# A minibinder against Nocardia RNA polymerase subunit beta

The target is the beta subunit of DNA-directed RNA polymerase from Nocardia, possibly just one domain of it. Its binding site spans strands, neighboring loops and short stretches of helix, with nonpolar patches bordered by arginines. The binder has 63 residues and meets this surface with two helices. Every structure and effect described here is a prediction, and no binding measurements are involved.

Target sequence: MSVCDFYRRVCDLPAEVNPPHLGRITLRAGRVCGLMMPAFIGSEVKAWMHRAGQQTGPVLTHPRSQRWTFLTAPDLPEDIRLFAEMSRLSVSILRAGEIALPGPGQRPGLFRAWVHPPRDPYRPQGRLVVEAIRRCAAQHTRQRWAVKAPPPVPPQAGR

Starting binder: MSIEDLIYLLSFFGSFLEQMEKILKSIYKNFDPRTAIILIRYFKRNYKIYKDYVADELLEEEE

Backbone model:
Amino acid sequence: MSVCDFYRRVCDLPAEVNPPHLGRITLRAGRVCGLMMPAFIGSEVKAWMHRAGQQTGPVLTHPRSQRWTFLTAPDLPEDIRLFAEMSRLSVSILRAGEIALPGPGQRPGLFRAWVHPPRDPYRPQGRLVVEAIRRCAAQHTRQRWAVKAPPPVPPQAGR
Amino acid sequence: MSIEDLIYLLSFFGSFLEQMEKILKSIYKNFDPRTAIILIRYFKRNYKIYKDYVADELLEEEE
Repeated sequence: MSVCDFYRRVCDLPAEVNPPHLGRITLRAGRVCGLMMPAFIGSEVKAWMHRAGQQTGPVLTHPRSQRWTFLTAPDLPEDIRLFAEMSRLSVSILRAGEIALPGPGQRPGLFRAWVHPPRDPYRPQGRLVVEAIRRCAAQHTRQRWAVKAPPPVPPQAGR
Repeated sequence: MSIEDLIYLLSFFGSFLEQMEKILKSIYKNFDPRTAIILIRYFKRNYKIYKDYVADELLEEEE
């Protein structure tokens, strides 16, 4: 079974080889969505979800851009306030277009990979991941406020 | 860069383009200059995030 067939048939991901001549695999967002965030936020979100007894589902890493993407169900409302909130936290909601997936045609190393690989059709609701993001953001604010000499705010997080 | 490569790279901007369309429609319907400036600022931030993501894909090809 090819990697793309595994994604489609076992993981229920709308994956295809794209472009075919490079052997790369992409997922068309729609019935599967993503929440793309800085890796340091992603690691805390994953830890929070585990403590809350929740499965994270599939999680991608893009090491060079230092971002993680959580794949989710398409349950998030199309709401400008949610968009603004997530943008302030450096989180992008991926509802359309393509999401790059790990595949056999990629070089090893500093490219896209799985933090948590898909094994079955399971994906958390986007609402669960957003709640985890909100909880982690609240904890970060308290921790920064308590630090005598807080580190510089990243340009995307501090706006 | 071929036209196919360009189309491939642009496909990763799909969510950004959809969100931009929705905000522009909202501005036309309920124009408020202060709201528009705030939304343009948030769009600039998201564009930078998507640009960095697409640049990651380009670097994979170059190596």

All mutations are in the binder. Each mutant is built on and compared with the reference, the best design up to that point.

## Nonpolar contacts on both helices

Problem: In helix 2, Phe43 rests against the target's Phe83, and Ile49 against its Arg67 and Ser90. What does F43L+I49F do?

Solution: Predicted affinity rises sharply, and this mutant becomes the reference. Both new side chains keep the same partners, while the binder's Ser15 moves a hydrogen bond from the backbone of target Ala96 to that of Ile93. The ring of Phe49 may cover the arginine better, but neither mutation is tested alone.

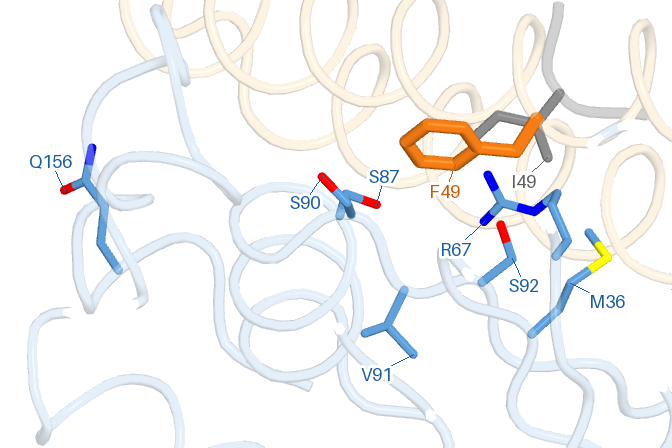
Close-up of I49F near target Arg67 and Ser90, with the old side chain gray, the new one orange and target residues blue. The close-ups each come from a single predicted structure, whose polar contacts are dashed; the text counts only contacts that most of the models share.

Problem: Phe12 in helix 1 nestles against the target's Thr26, Glu98, Ile99 and Ala100. How does F12W fare?

Solution: Predicted affinity falls steeply, and the binder can no longer be placed reliably. Tryptophan is probably too large for the space that phenylalanine fills.

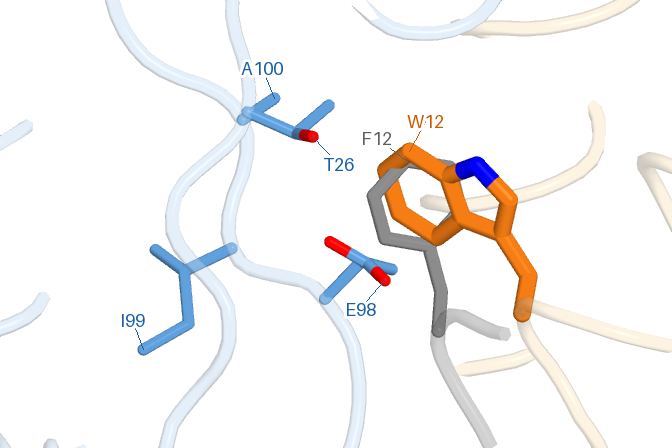
F12W with target Thr26, Glu98, Ile99 and Ala100.

## The two ends of helix 2

Problem: Glu60 forms salt bridges with the target's Arg24 and Arg112 and touches its Phe111. What follows from E60D?

Solution: Predicted affinity holds about steady, so the reference stays. The shorter aspartate loses Arg24 but keeps Arg112 and Phe111, which suggests that reaching Arg24 from here is dispensable.

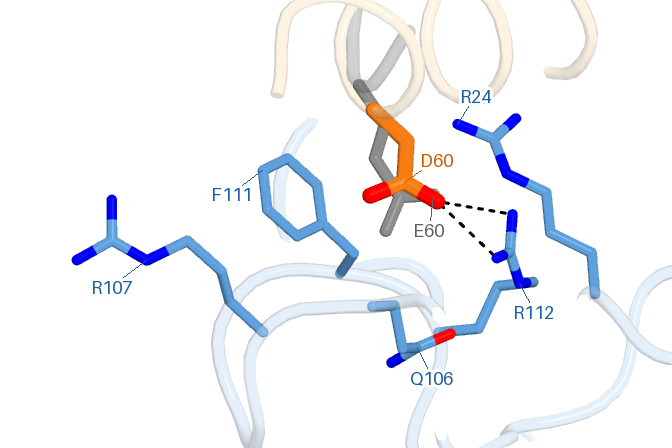
E60D with target Arg24, Phe111 and Arg112.

Problem: Leu39, early in helix 2, lies against the target's Ile80 and Val153. What is the effect of L39K?

Solution: Predicted affinity falls. Lys39 still meets Ile80 but loses Val153, and the binder's Asn46 gives up its hydrogen bond to target Ser87. A charged side chain is likely a poor match for these nonpolar neighbors.

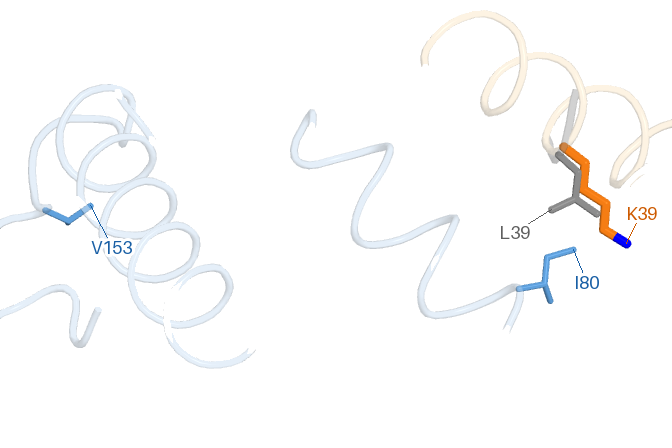
L39K with target Ile80 and Val153.

Problem: Glu57 and Glu60 both form salt bridges with the target's Arg24 and Arg112. What happens with E57Q+E60Q?

Solution: There is a large fall in predicted affinity. Gln57 hydrogen-bonds to Arg112 and Gln60 to Arg24, but the binder shifts and its Ser11 parts from target Glu98. Neutral amides cannot form salt bridges, so this arginine patch probably needs some negative charge opposite it.

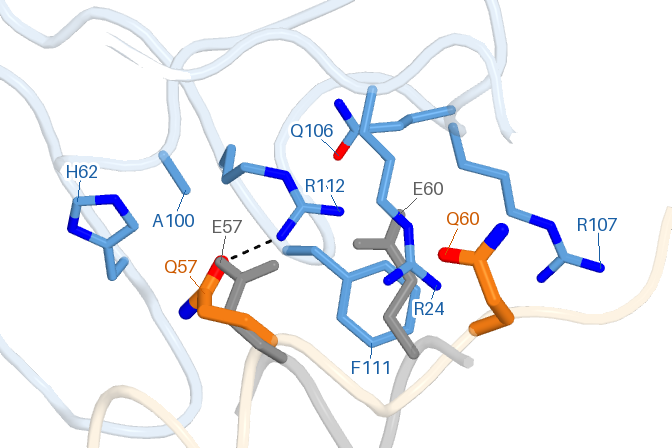
E57Q+E60Q with target Arg24, Ala100, Phe111 and Arg112.

Problem: What does L39F do to the contact between Leu39 and the target's Ile80 and Val153?

Solution: Predicted affinity falls a long way, and no dependable binding arrangement emerges. Together with the lysine result, this suggests that the position needs both nonpolar character and a shape close to leucine's.

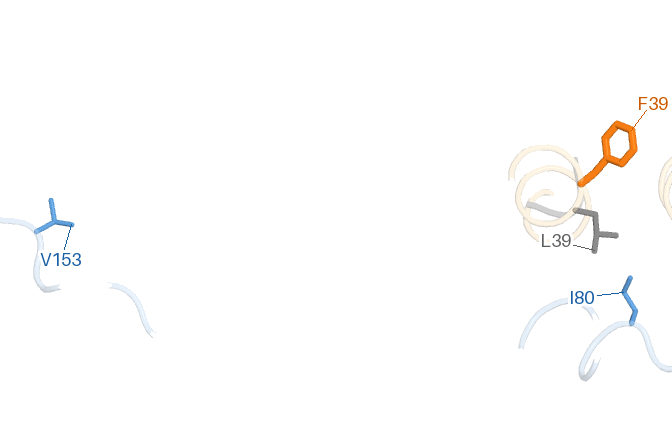
L39F with target Ile80 and Val153.

## The middle of helix 2 and the tail

Problem: Asn46 touches the target's Phe83 and hydrogen-bonds to its Ser87 and Ser92. How does N46Q compare?

Solution: Predicted affinity rises, and the mutation is carried forward. Gln46 keeps these interactions, fits against Ser92 and adds a hydrogen bond to the backbone of target Val91. The extra methylene seems to bring the amide within reach of more polar partners.

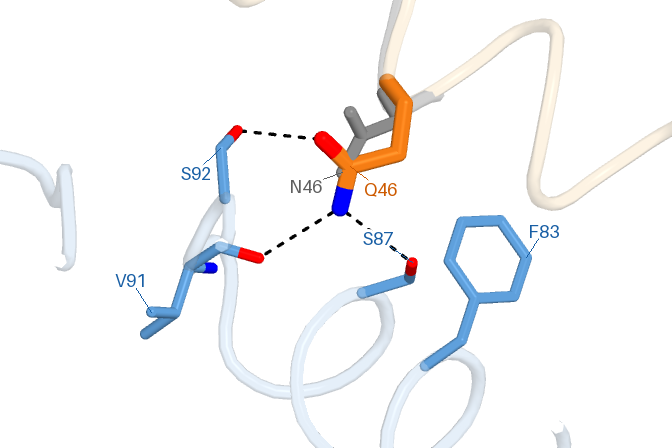
N46Q with target Phe83, Ser87, Val91 and Ser92.

Problem: Glu63, the binder's last residue, makes a salt bridge with target Arg64. What comes of E63Q?

Solution: Predicted affinity is essentially unchanged, and the mutation is not kept. Gln63 only grazes the target's Arg107 and Phe111. A salt bridge at a chain end, probably mobile and wet, appears to contribute little.

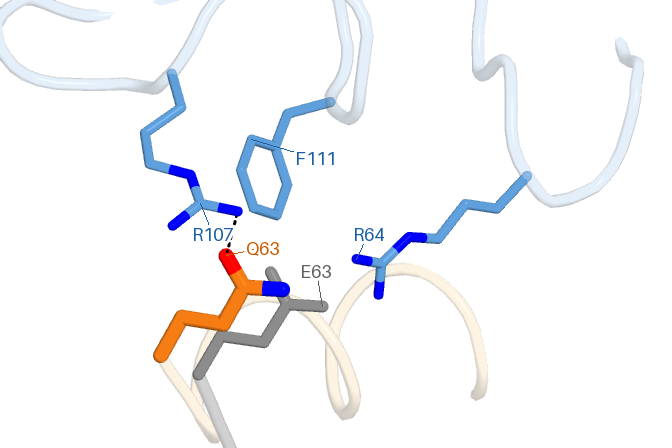
E63Q with target Arg64, Arg107 and Phe111.

Problem: Ile23 in helix 1 touches the target's Phe83, Gln46 bonds to its Ser87, Val91 and Ser92, and Tyr53 meets its Met36, His62 and Ala100. What does I23E+Q46Y+Y53W do?

Solution: Predicted affinity falls heavily, with no trustworthy model of the complex. A charge beside Phe83, the loss of the amide at 46 or crowding by the new rings could each be responsible, and their effects cannot be separated.

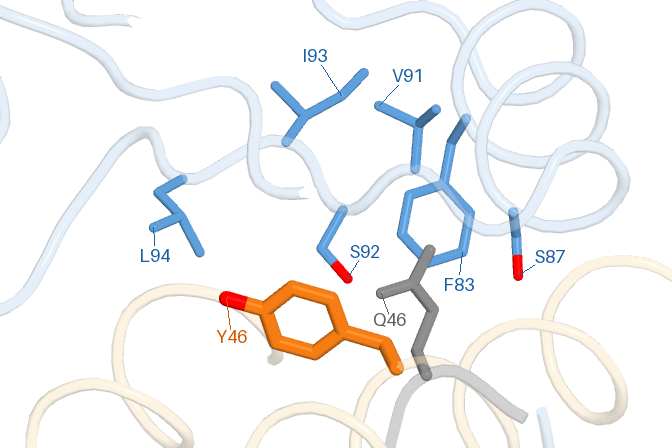
Q46Y with target Phe83, Ser87, Val91 and Ser92.

Problem: Leu43 contacts the target's Phe83, while Glu60 pairs with its Arg24 and Arg112. What is the result of L43M+E60A?

Solution: Predicted affinity hardly moves, leaving the reference in place. Met43 still meets Phe83. Ala60 loses the salt bridges but touches target Phe111 and hydrogen-bonds to Arg24 through its own backbone. The charge at 60 seems expendable while Glu57 remains, although a new salt bridge from the binder's Glu63 to target Arg107 may compensate.

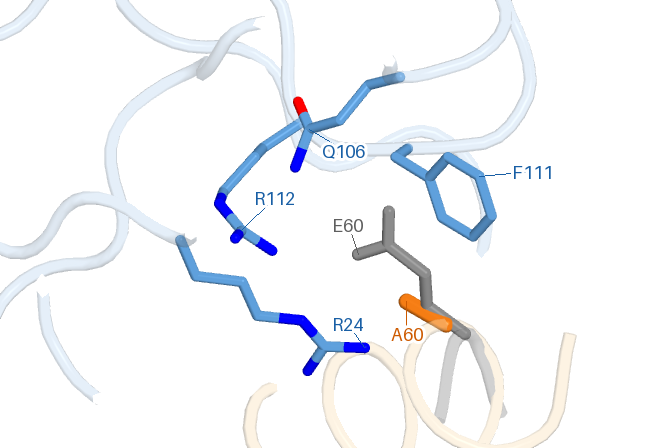
E60A with target Arg24, Phe111 and Arg112.

## Outlying positions and the flank of helix 2

Problem: Glu4, near the start of helix 1, has no lasting contact with the target. How does E4Y behave?

Solution: Predicted affinity stays much the same, and Glu4 is retained. The tyrosine finds no steady partner either, probably because it sits too far from the target.

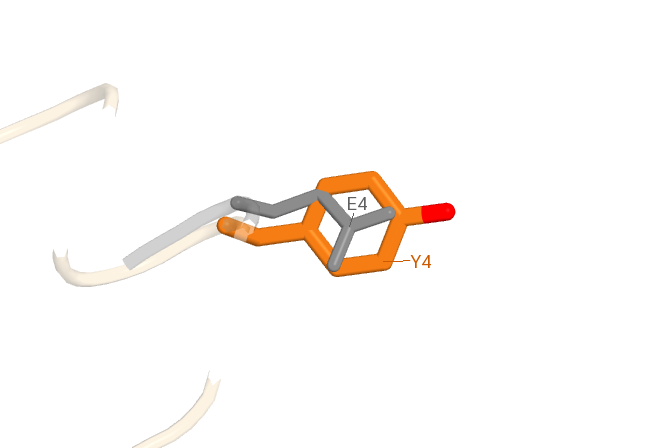
E4Y, with no target residue close enough to be drawn.

Problem: Asp32, in the loop between the helices, also lacks a steady target contact. What does D32Y do?

Solution: Predicted affinity falls sharply, and the binder's placement becomes uncertain. The contacts do not explain this. Aspartate often caps the start of a helix, so one possibility is that Asp32 supports the binder's own fold.

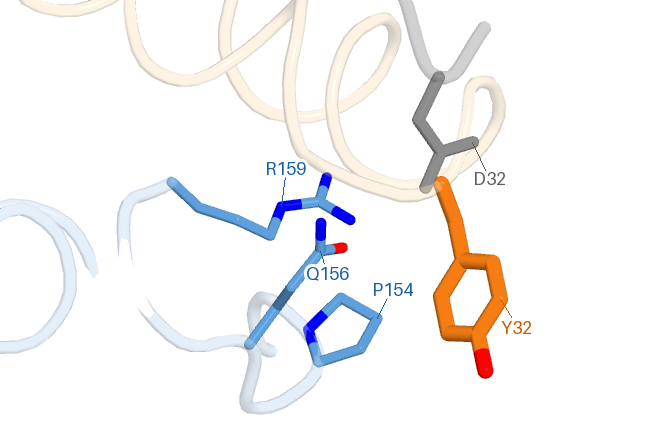
D32Y laid onto the reference's pose, with target Pro154, Gln156 and Arg159.

Problem: Tyr42 lies along the target's Phe83, Ala84, Ser87 and Pro150 and hydrogen-bonds to its Arg88. Asp52 pairs with target Arg67, and Glu60 with Arg24 and Arg112. How does Y42L+D52L+E60D fare?

Solution: The fall in predicted affinity is large. Leu42 loses the hydrogen bond and Pro150, Leu52 has no steady partner, and Asp60 turns to target Arg64 as the binder shifts. Since E60D alone was neutral on an earlier reference, the lost polar interactions at 42 and 52 are the likelier causes.

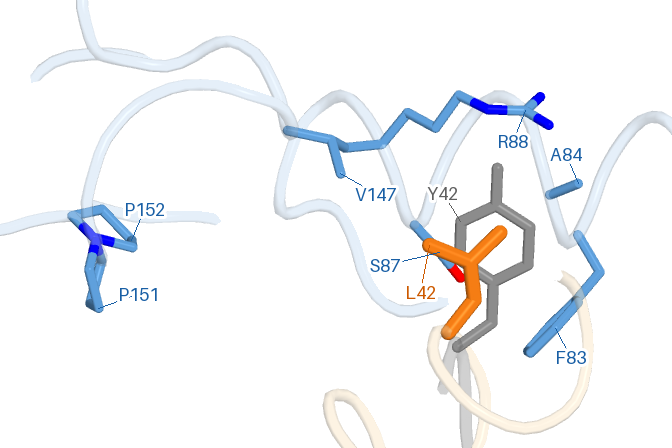
Y42L with target Phe83, Ala84, Ser87 and Arg88.

Problem: Ser26 in helix 1 just brushes the target's Ile80, and Arg45 hydrogen-bonds to its Ser90 and the backbone of Ser87. Tyr53 touches target Met36 and His62 and bonds to the Ala100 backbone. What follows from S26Q+R45K+Y53Q?

Solution: Predicted affinity rises, giving a new reference. Gln26 settles against Ile80, Lys45 keeps the arginine's bonds and adds one to the backbone of target Arg88, and Gln53 retains only His62. The binder's Tyr8 also gains a hydrogen bond to target Arg24. The added contacts may outweigh those lost, but no single mutation can be credited.

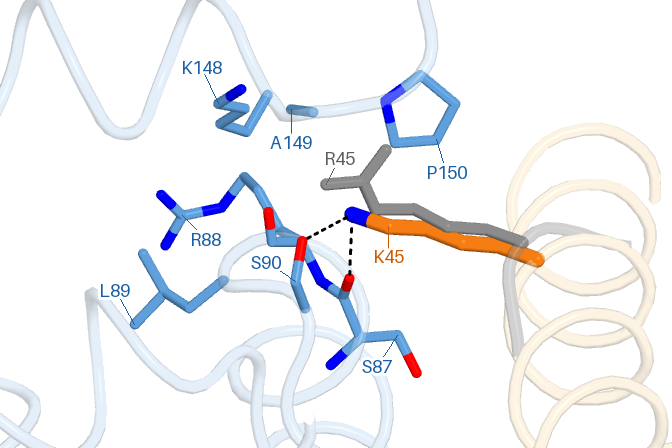
R45K with target Ser87, Arg88 and Ser90.

## Helix 1 along the target's backbone

Problem: Ser15 sits against the target's Leu94 and Ala96 and hydrogen-bonds to the backbone of its Ile93, Arg95 and Ala96. What is the effect of S15Q?

Solution: Predicted affinity falls steeply. Gln15 bonds to the backbone of target Ala96 and Glu98 but loses Ile93 and Arg95, and the binder's Phe12 leaves target Thr26. The longer side chain probably cannot fit where serine tucks in.

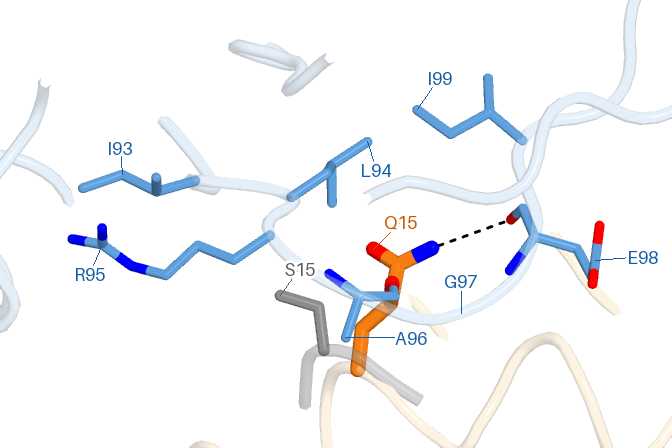
S15Q with the target stretch from Ile93 to Ile99.

Problem: Glu4 now grazes the target's His21, Ser15 bonds to the backbone around its Arg95, and Tyr42 lines its helix from Phe83 to Arg88. What does E4Y+S15Q+Y42L do?

Solution: Predicted affinity falls far below that of the reference. Tyr4 rests on His21 and Leu42 keeps the tyrosine's partners, but Gln15 again loses target Ile93 and Arg95, and the binder's Ser11 separates from target Glu98. S15Q, damaging by itself, could account for the result.

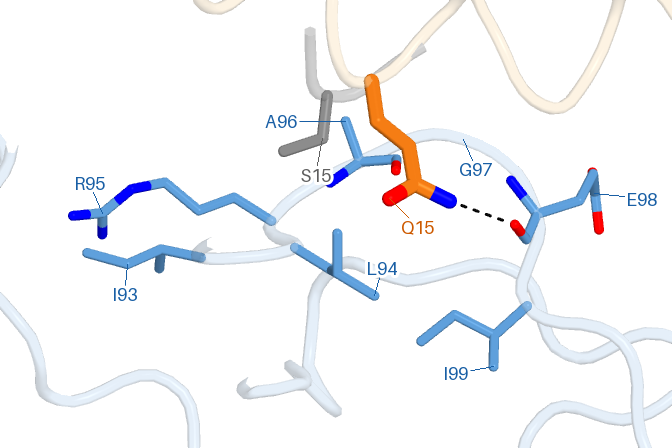
S15Q in this mutant, with target Leu94, Ala96, Gly97 and Glu98.

Problem: Ser15 and Glu18 both contact the target's Ala96. What happens with S15Q+E18R?

Solution: Predicted affinity again falls by a wide margin. The binder shifts, Gln15 meets target Arg28 and Gly97 without its backbone bonds, and Arg18 finds no stable partner. Bulk at 15 remains the likely cause, so the arginine's own effect is unclear.

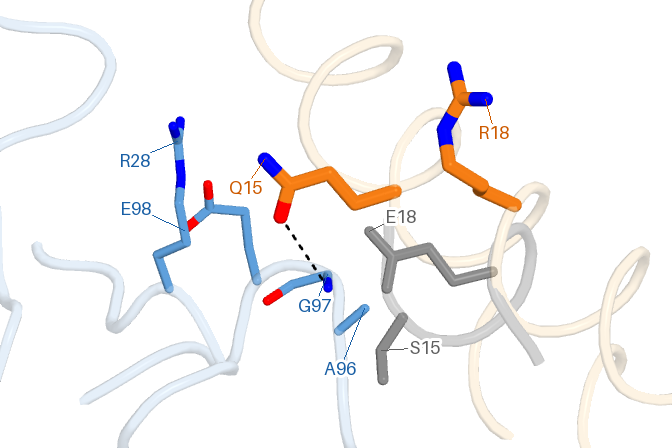
S15Q+E18R, with the old binder laid onto the new pose, near target Arg28, Ala96, Gly97 and Glu98.

## What the target wants

The best design carries S26Q+F43L+R45K+N46Q+I49F+Y53Q. Its predicted affinity is far above that of the starting binder, and its interface is modelled with confidence.

Final binder: MSIEDLIYLLSFFGSFLEQMEKILKQIYKNFDPRTAIILIRYLKKQYKFYKDQVADELLEEEE

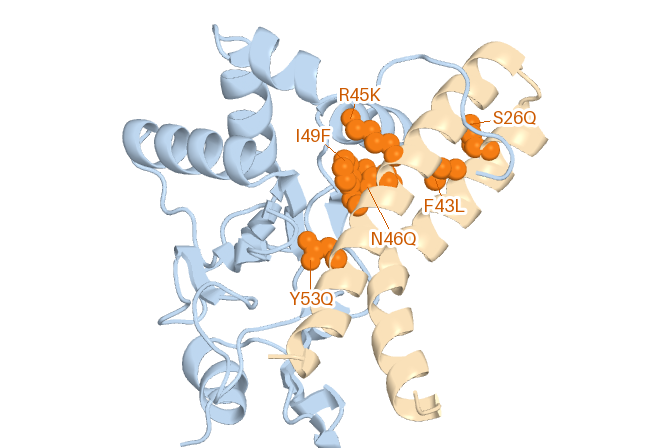
The whole final complex, with the target pale blue, the binder pale orange and the side chains that differ from the start as orange spheres.

On helix 1, the predictions favor a close fit: phenylalanine at 12 against the target's Thr26 and Glu98 to Ala100, and a small hydrogen-bonding serine at 15 against its Ile93 to Ala96 backbone.

On helix 2, they favor leucine at 39 beside target Ile80, leucine or methionine at 43 against Phe83, and glutamine at 46 reaching Ser87, Val91 and Ser92. Phe49, Lys45, Gln53 and helix 1's Gln26 belong to favorable combinations, though their separate contributions are unknown. Keeping Tyr42 and Asp52 is prudent on similarly indirect evidence. The binder should also present negative charge to the target's Arg24 and Arg112, with Glu57 apparently sufficient, while positions 4, 60 and 63 tolerate some change.

The predictions argue against larger side chains at 12 and 15, a positive charge or a ring at 39, and neutralizing 57 and 60 together. They also favor leaving Asp32 in place, even though it makes no steady contact with the target.